# Substitutions in a minibinder against archaeal ribosomal protein eL18

The target was the archaeal large ribosomal subunit protein eL18.

Target sequence: MKPTGPTNIRLVRMIRNLEIASRVNDAPIWKAVAEKLRRQTRRRIEVNLWKIEKYSDGVAAVVVPGKVLGEGEITKPVIVAAAGFTRSAKRKIEEAGGKAILLDDYAKINPKGSHTRIVG

Starting minibinder: PSPEERREAAEEVVDRLFFRYPEGGPPADEEEARRAFRQMIRQYEALLESTDNPFHRRRYRNKIAYLRKKLQ

Computed backbone of the complex, before any changes:
């Protein structure tokens, strides 16, 4: 990953915070998410809402190790944690009653990562 | 606190309860969960009446509908 400005610094901090959260909370999910974020410097994970909707049954939250895009619909209140969101994706998630949150902020709320699914 | 600040504070309280009930499995105590769902519906109904903002009203209606479906 090349440092090229504030966005890369935010991503580097997010990855570091997730690695710390994994170690401090004995929660391997955050290390797995951090690893997926690290490997995407050449190919970024981008996940549309229709895919999140497809894989959101039976979980409290969906974790995307990448950016969430606004194509498709979310029909139920779900927590979506990601590295970033388009404006339309965030609006649609929130309109359905859910929550769009950054990955490291979500790790503070759910340190063990219980009832969470990785999509992407 | 302003009316908007009061609304946000009330929303934060009920949201903390709302997002504790994951879809991932049956609740440990079904009667406790149902009482919580009914309580949350009342709180979101109050929030719905507290604002004319269409975005907030739609969010609250969707949460109420979801909770009512869980009670069926």
């Amino acid at each position: 990953m090349k440092p090229t400005g504030p966005t890369n610094i935010r991503l580097v901090r997010m990855i570091r915070n997730l690695e710390i959260a994994s170690r401090v909370n004995d929660a391997p999910i955050w290390k797995a998410v951090a690893e997926k974020l690290r490997r995407q410097t050449r190919r970024r994970i981008e996940v549309n809402l229709w895919k999140i909707e497809k894989y959101s049954d039976g979980v409290a939250a969906v974790v995307v190790p990448g950016k969430v895009l606004g194509e498709g619909e979310i029909t139920k209140p779900v927590i979506v944690a990601a590295a970033g969101f388009t404006r339309s994706a965030k609006r649609k998630i929130e309109e359905a009653g859910g929550k769009a949150i950054l990955l490291d902020d979500y790790a503070k709320i759910n340190p063990k990562g219980s009832h969470t699914r990785i999509v992407g | 606190p302003s009316p908007e600040e009061r609304r946000e504070a009330a929303e934060e309280v009920v949201d903390r309860l709302f997002f504790r009930y994951p879809e991932g499995g049956p609740p440990a105590d079904e009667e406790e969960a149902r009482r919580a769902f009914r309580q949350m519906i009342r709180q979101y109904e109050a929030l719905l009446e507290s604002t004319d903002n269409p975005f907030h009203r739609r969010r609250y209606r969707n949460k109420i509908a979801y909770l009512r479906k869980k009670l069926q």

All structures and binding effects described here were predicted by computer, and none was measured.

## Round 1: Phe19Leu and Phe55Gln

Phe19Leu with Phe55Gln gave a far poorer predicted binder than the starting design. Phe19, in binder helix 1, had rested against target Ile79, Gly98 and Lys99, and Phe55, in helix 3, against target Glu94 and Glu95. The variant could not be placed reliably, perhaps because it had lost two broad aromatic surfaces.

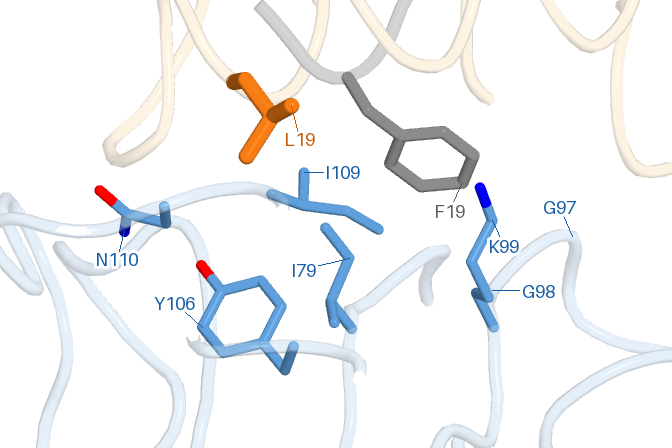
Phe19Leu overlaid on the earlier pose, with the old side chain gray, the new one orange and target residues, including Ile79, Gly98 and Lys99, blue. Here and below, any dashes link polar atoms that lie close in one sampled model; a bond that most other predictions lack is treated as absent in the text.

## Round 2: Phe18Met and Gly24Trp

With Phe18Met and Gly24Trp, both in helix 1, the design was a much poorer predicted binder. Phe18 had leaned on target Pro77, while Gly24 only grazed target His115. No dependable pose emerged, and either losing the ring or adding bulk at a glycine could have been responsible.

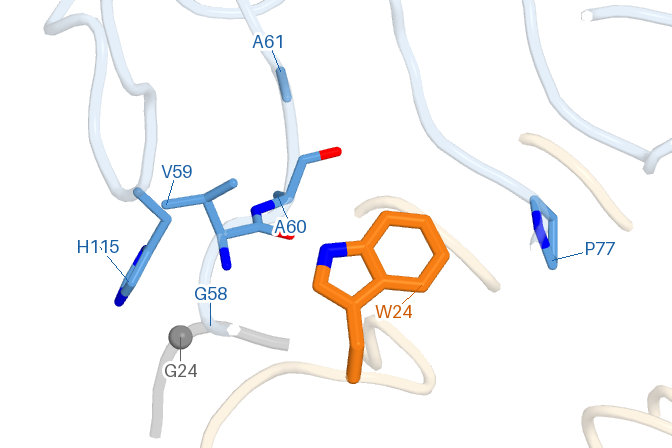
Gly24Trp overlaid on the earlier pose, near target Val59, Ala60 and His115.

## Round 3: Pro22Thr and Arg59His

Pro22Thr and Arg59His produced a far poorer predicted binder. Pro22 had touched target Ala60, and Arg59, in helix 3, lay against target Glu94 and Glu95. Histidine is shorter and mostly neutral, so it may have suited that acidic pair less well, although the new contacts were uncertain.

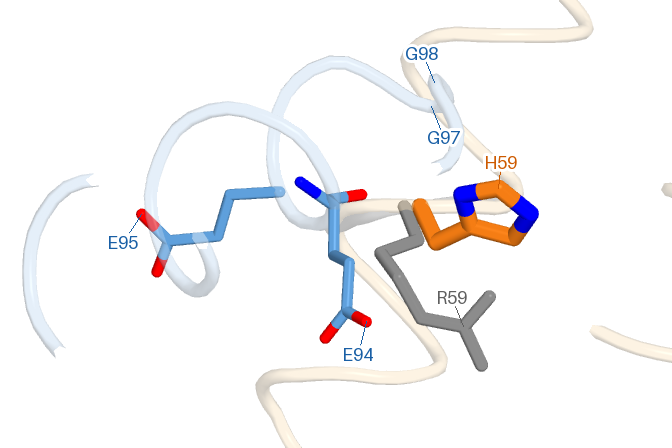
Arg59His overlaid on the earlier pose, beside target Glu94 and Glu95.

## Round 4: Glu23Val and Phe55Ile

The variant carrying Glu23Val and Phe55Ile was a much poorer predicted binder. Glu23, in helix 1, had contacted target Val59, and Phe55 had covered the target's glutamate pair. Without a trustworthy pose, it was only a guess that branched isoleucine could not replace a flat ring.

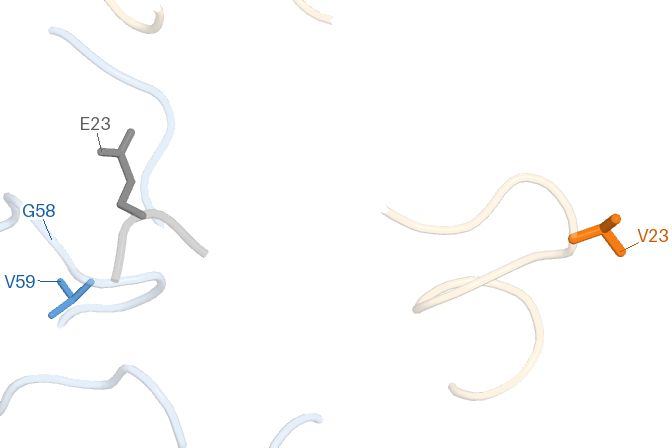
Glu23Val overlaid on the earlier pose, next to target Gly58 and Val59.

## Round 5: Arg58Lys and Tyr66Arg

A far poorer predicted binder came from Arg58Lys and Tyr66Arg, both in helix 3. Arg58 had formed a salt bridge with target Glu95, and Tyr66 had sat against target Pro77. Lysine retained the charge, whereas arginine gave up a ring well suited to proline, but the variant's placement was too uncertain to separate the effects.

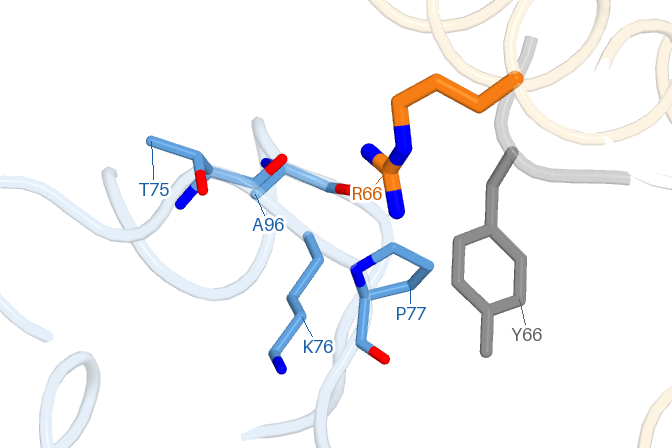
Tyr66Arg overlaid on the earlier pose, near target Lys76, Pro77 and Ala96.

## Round 6: Glu23Arg and Asn62Tyr

Glu23Arg plus Asn62Tyr made a much poorer predicted binder. Glu23 had touched target Val59, while Asn62, in helix 3, had hydrogen-bonded to the backbone of target Glu95 and contacted Ala96. No convincing complex was modelled, possibly because tyrosine was too large to reproduce that close bond.

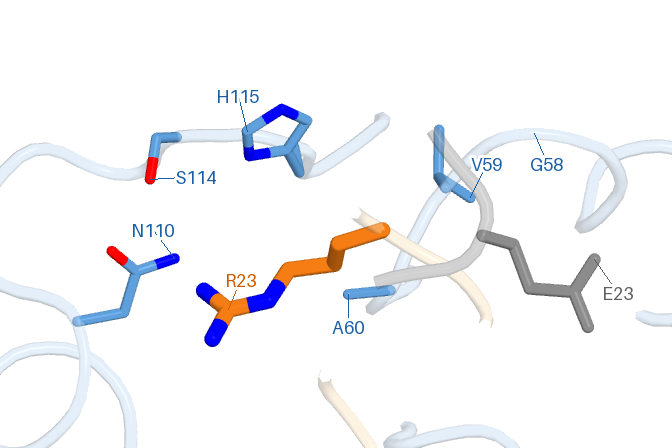
Glu23Arg with target Val59, Asn110, Ser114 and His115.

## Round 7: Phe55Asn and Tyr66Phe

Combining Phe55Asn with Tyr66Phe left a far poorer predicted binder. Position 66 kept the ring that had met target Pro77, while position 55 lost the one that had met target Glu94 and Glu95. The latter was the larger chemical change, but there was no reliable pose to confirm its role.

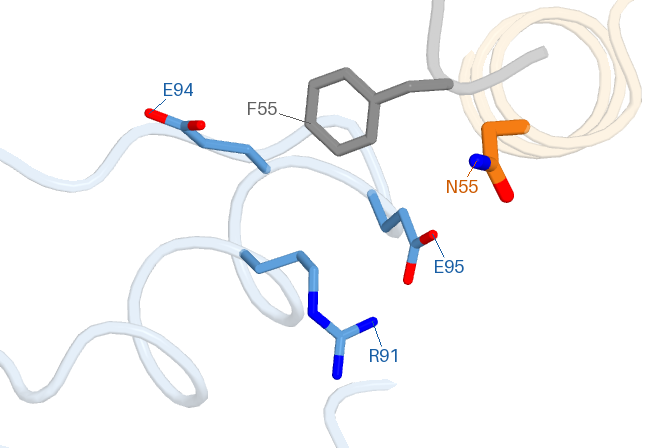
Phe55Asn overlaid on the earlier pose, beside target Arg91, Glu94 and Glu95.

## Round 8: Phe55Ala and Asn62Lys

After Phe55Ala and Asn62Lys, the design was a much poorer predicted binder. Both original residues had engaged the target helix bearing Glu95, through aromatic packing and a backbone hydrogen bond respectively. Disturbing both may explain why the variant found no clear position.

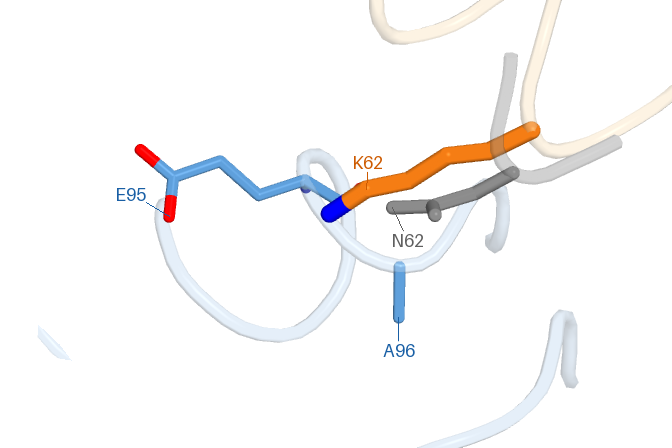
Asn62Lys with target Glu95 and Ala96.

## Round 9: Ala9Leu and Glu23Ile

Ala9Leu and Glu23Ile, both in helix 1, yielded a far poorer predicted binder, so the starting sequence remained the working design. Ala9 had made no lasting target contact, and Glu23 had touched Val59. The new pose was uncertain, and the old contacts did not explain so large a loss.

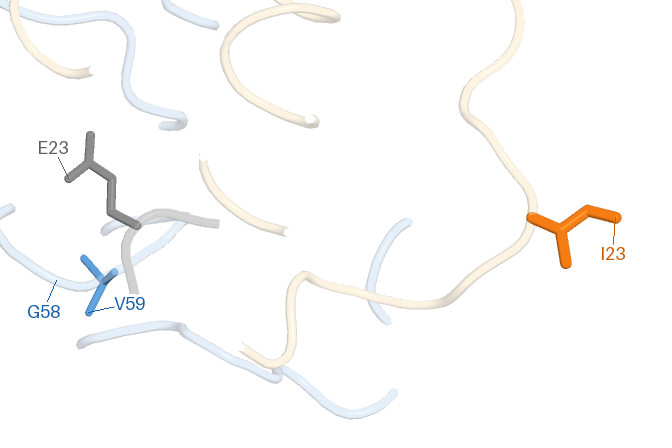
Glu23Ile overlaid on the earlier pose, next to target Gly58 and Val59.

## Round 10: Glu23Ile and Lys63Arg

Glu23Ile with Lys63Arg gave a far better predicted binder, which became the working design. Where Glu23 had touched target Val59, Ile23 lay against Asn110 and used its own backbone to hydrogen-bond to Ser114. In helix 3, Arg63 kept the lysine's contact with target Gly97 and added a hydrogen bond to that residue's backbone.

Arginine's guanidinium group is a good donor for exposed loop carbonyls, which plausibly helped. Glu23Ile had also been present in round 9, so its companion substitution mattered, but neither change was tested alone.

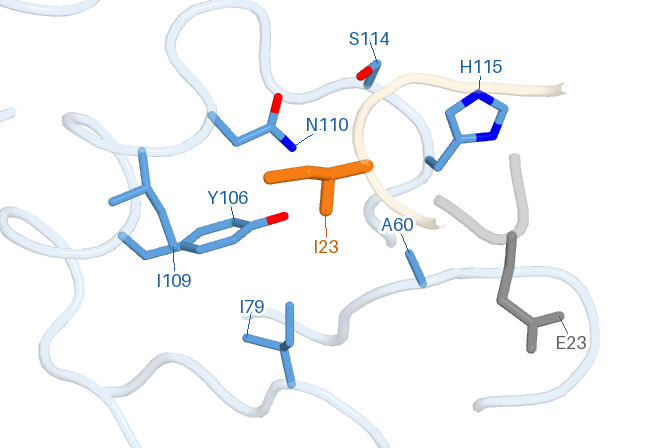
Glu23Ile with the old binder overlaid on the new pose, near target Ile109, Asn110 and Ser114.

## Round 11: Glu8Lys and Pro22Met

Adding Glu8Lys and Pro22Met in helix 1 made a better predicted binder, and both joined the working design. Pro22 had reached only target Ala60, whereas Met22 also reached Pro77 and Ile79. Flexible methionine probably fitted this nonpolar patch well enough to offset the loss of Ile23's hydrogen bond to target Ser114. Position 8 had no persistent target contact before or after, though its charge reversal could have contributed.

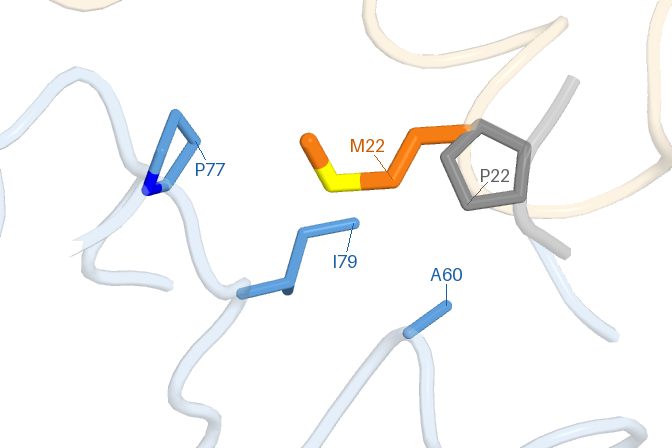
Pro22Met with target Ala60, Pro77 and Ile79.

## Round 12: Arg20Ala and Leu67Ser

Arg20Ala and Leu67Ser resulted in a roughly equivalent predicted binder and were not kept. Neither position, in helices 1 and 3 respectively, consistently touched the target before or after, which probably explained the tolerance. Binder Arg58 gained packing against target Glu95, without evident benefit.

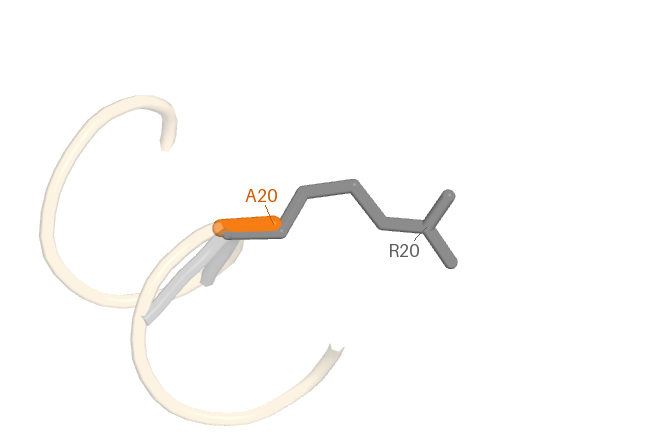
Arg20Ala, with no target residue close enough to be drawn.

## Round 13: Ile23His and Arg59His

The Ile23His and Arg59His variant was a far poorer predicted binder. In the working design, Ile23 now nestled against target Ile79, Ile109 and Asn110, and Arg59 still lay along target Glu94 and Glu95. Histidine may have been too polar for the first site or too short for the second, but no secure pose was available to check.

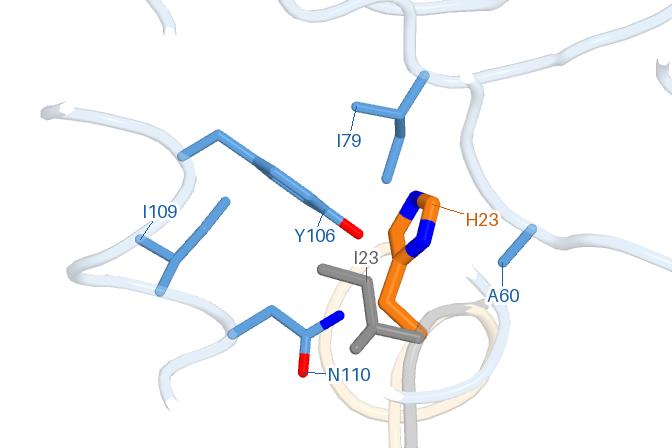
Ile23His overlaid on the earlier pose, near target Ile79, Ile109 and Asn110.

## Round 14: Phe19Arg and Phe55Val

Phe19Arg together with Phe55Val made a much poorer predicted binder. Phe19 had covered target Ile79, Gly98 and Lys99, and Phe55 had spanned target Arg91, Glu94 and Glu95. The variant's position was unresolved. A positive charge beside target Ile79 and Lys99 seemed unfavorable, as did valine's smaller surface.

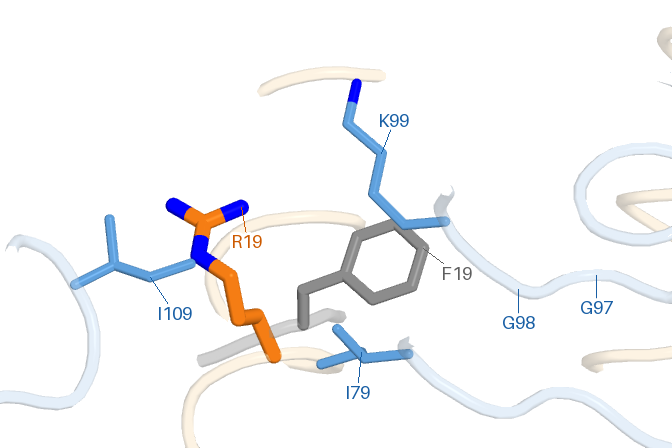
Phe19Arg with target Ile79, Gly98 and Lys99.

## Round 15: Arg58Lys and Arg63Ala

Arg58Lys and Arg63Ala led to a far poorer predicted binder. Arg58 only brushed target Glu95 in the working design, while Lys58 packed against it and formed a salt bridge. Ala63, however, lost both the packing and the hydrogen bond at target Gly97.

Binder Met22 also lost target Ala60 and Ile79, and Ile23 lost target Ile109. These losses apparently outweighed the added charge pairing, which included binder Asp15 with target Lys99.

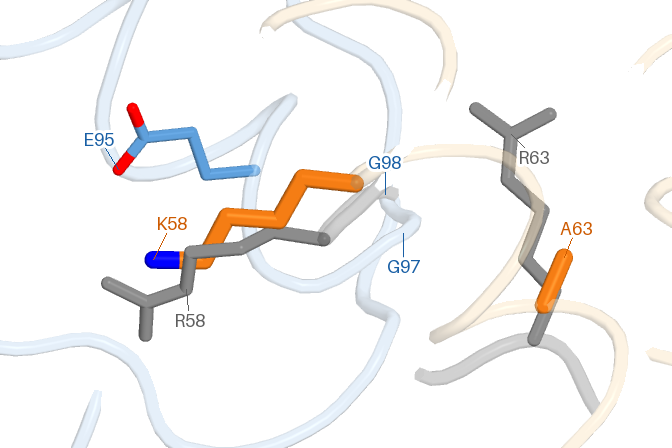
Arg58Lys and Arg63Ala with target Glu95, Gly97 and Gly98.

## Round 16: Phe18Leu and Met22Lys

With Phe18Leu and Met22Lys, the result was a much poorer predicted binder. Leu18 did not maintain the ring's contact with target Pro77, and Lys22 exchanged methionine's nonpolar contacts for a hydrogen bond to the Pro77 backbone. Binder Phe19 also lost target Gly98. New salt bridges from binder Asp15 and Arg59 to target Lys99 and Glu94, respectively, did not appear to compensate.

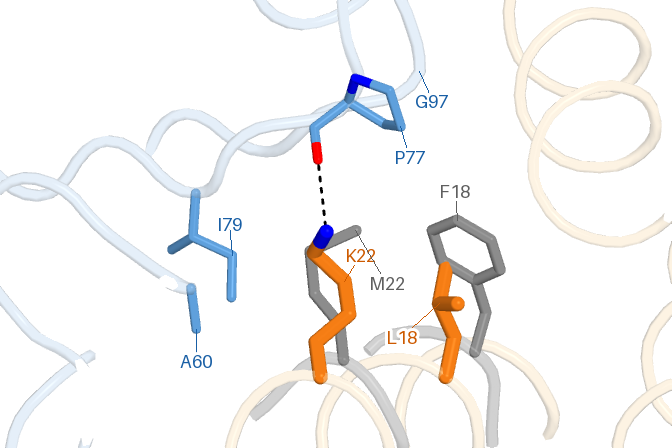
Met22Lys and Phe18Leu with target Ala60, Pro77 and Ile79.

## Round 17: Phe19Thr and Arg63Phe

A far poorer predicted binder followed from Phe19Thr and Arg63Phe. Thr19 touched target Ile109 instead of Ile79, Gly98 and Lys99. Phe63 lay against target Pro77 and Gly97, but its ring could not supply arginine's hydrogen bond. Binder Phe18 picked up target Ala60 and Ile79 while Met22 lost its packing, suggesting that helix 1 had settled less favorably.

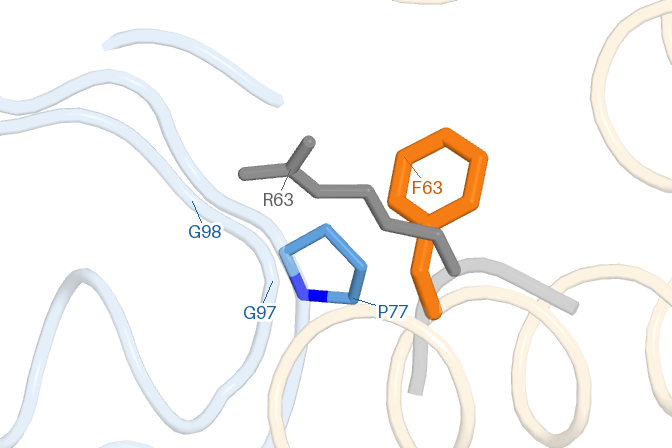
Arg63Phe with target Pro77, Gly97 and Gly98.

## Round 18: Met22Lys and Arg58Lys

Met22Lys with Arg58Lys gave about as good a predicted binder as the working design, which stayed unchanged. Lys22 again traded nonpolar packing for a hydrogen bond to the backbone of target Pro77, and Lys58 contacted target Glu95 more fully than arginine had. Tolerance of both lysines pointed to Arg63Ala and Phe18Leu as the likelier causes of the losses in rounds 15 and 16.

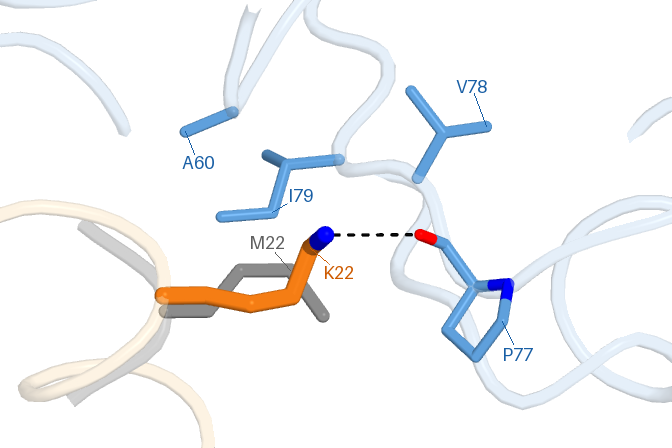
Met22Lys with target Ala60, Pro77, Val78 and Ile79.

## Round 19: Arg58Glu and Asn62Gly

Arg58Glu and Asn62Gly produced a far poorer predicted binder. Glu58 sat against target Glu95, bringing like charges together. Gly62 lost the hydrogen bond to that residue's backbone and only skimmed target Pro77 and Ala96. Repulsion, the missing bond and glycine's tendency to loosen helices could all have contributed.

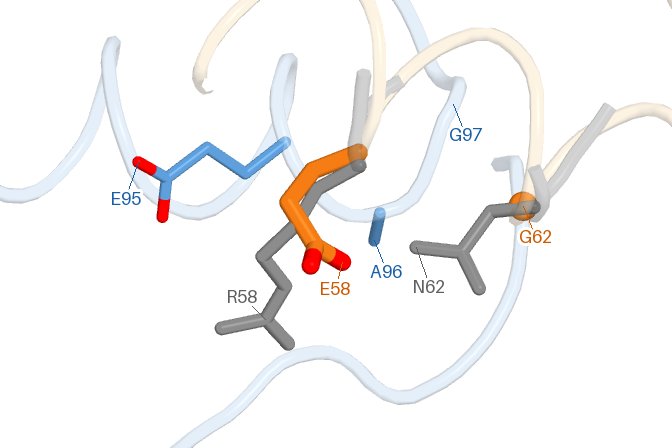
Asn62Gly and Arg58Glu with target Glu95, Ala96 and Gly97.

## The final design and what the target wants

The best design came from round 11. It carried Glu8Lys, Pro22Met, Glu23Ile and Lys63Arg, had a confidently modelled interface, and was a far better predicted binder than the start.

Final sequence: PSPEERRKAAEEVVDRLFFRYMIGGPPADEEEARRAFRQMIRQYEALLESTDNPFHRRRYRNRIAYLRKKLQ

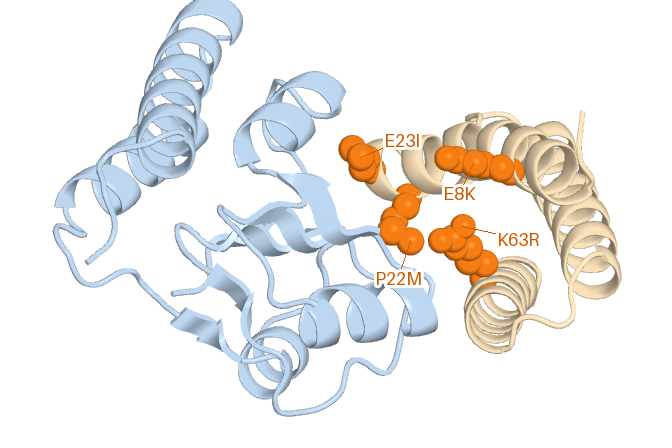
The whole final complex, with the target pale blue, the binder pale orange and side chains that differ from the start as orange spheres.

On binder helix 1, the predictions favored a nonpolar face: Phe18 on target Pro77, Phe19 across target Ile79, Gly98 and Lys99, and Ile23 against target Ile79, Ile109 and Asn110. Position 22 suited a long, flexible side chain, either methionine on target Ala60, Pro77 and Ile79 or, alongside Lys58, lysine reaching the Pro77 backbone.

On helix 3, they favored side chains that hydrogen-bonded to the target backbone, Asn62 to Glu95 and Arg63 to Gly97. Around these, aromatic Phe55 and positive Arg59 covered target Glu94 and Glu95, and Tyr66 met target Pro77. Binder positions 20 and 67 tolerated the changes tried.

Because substitutions came in pairs, these individual preferences remained inferences. Overall, the predictions argued against removing the interface rings, replacing Asn62 or Arg63, putting histidine at 59, or placing an acidic residue opposite target Glu95. They also disfavored gaining salt bridges at the expense of close packing and hydrogen bonds to the target backbone.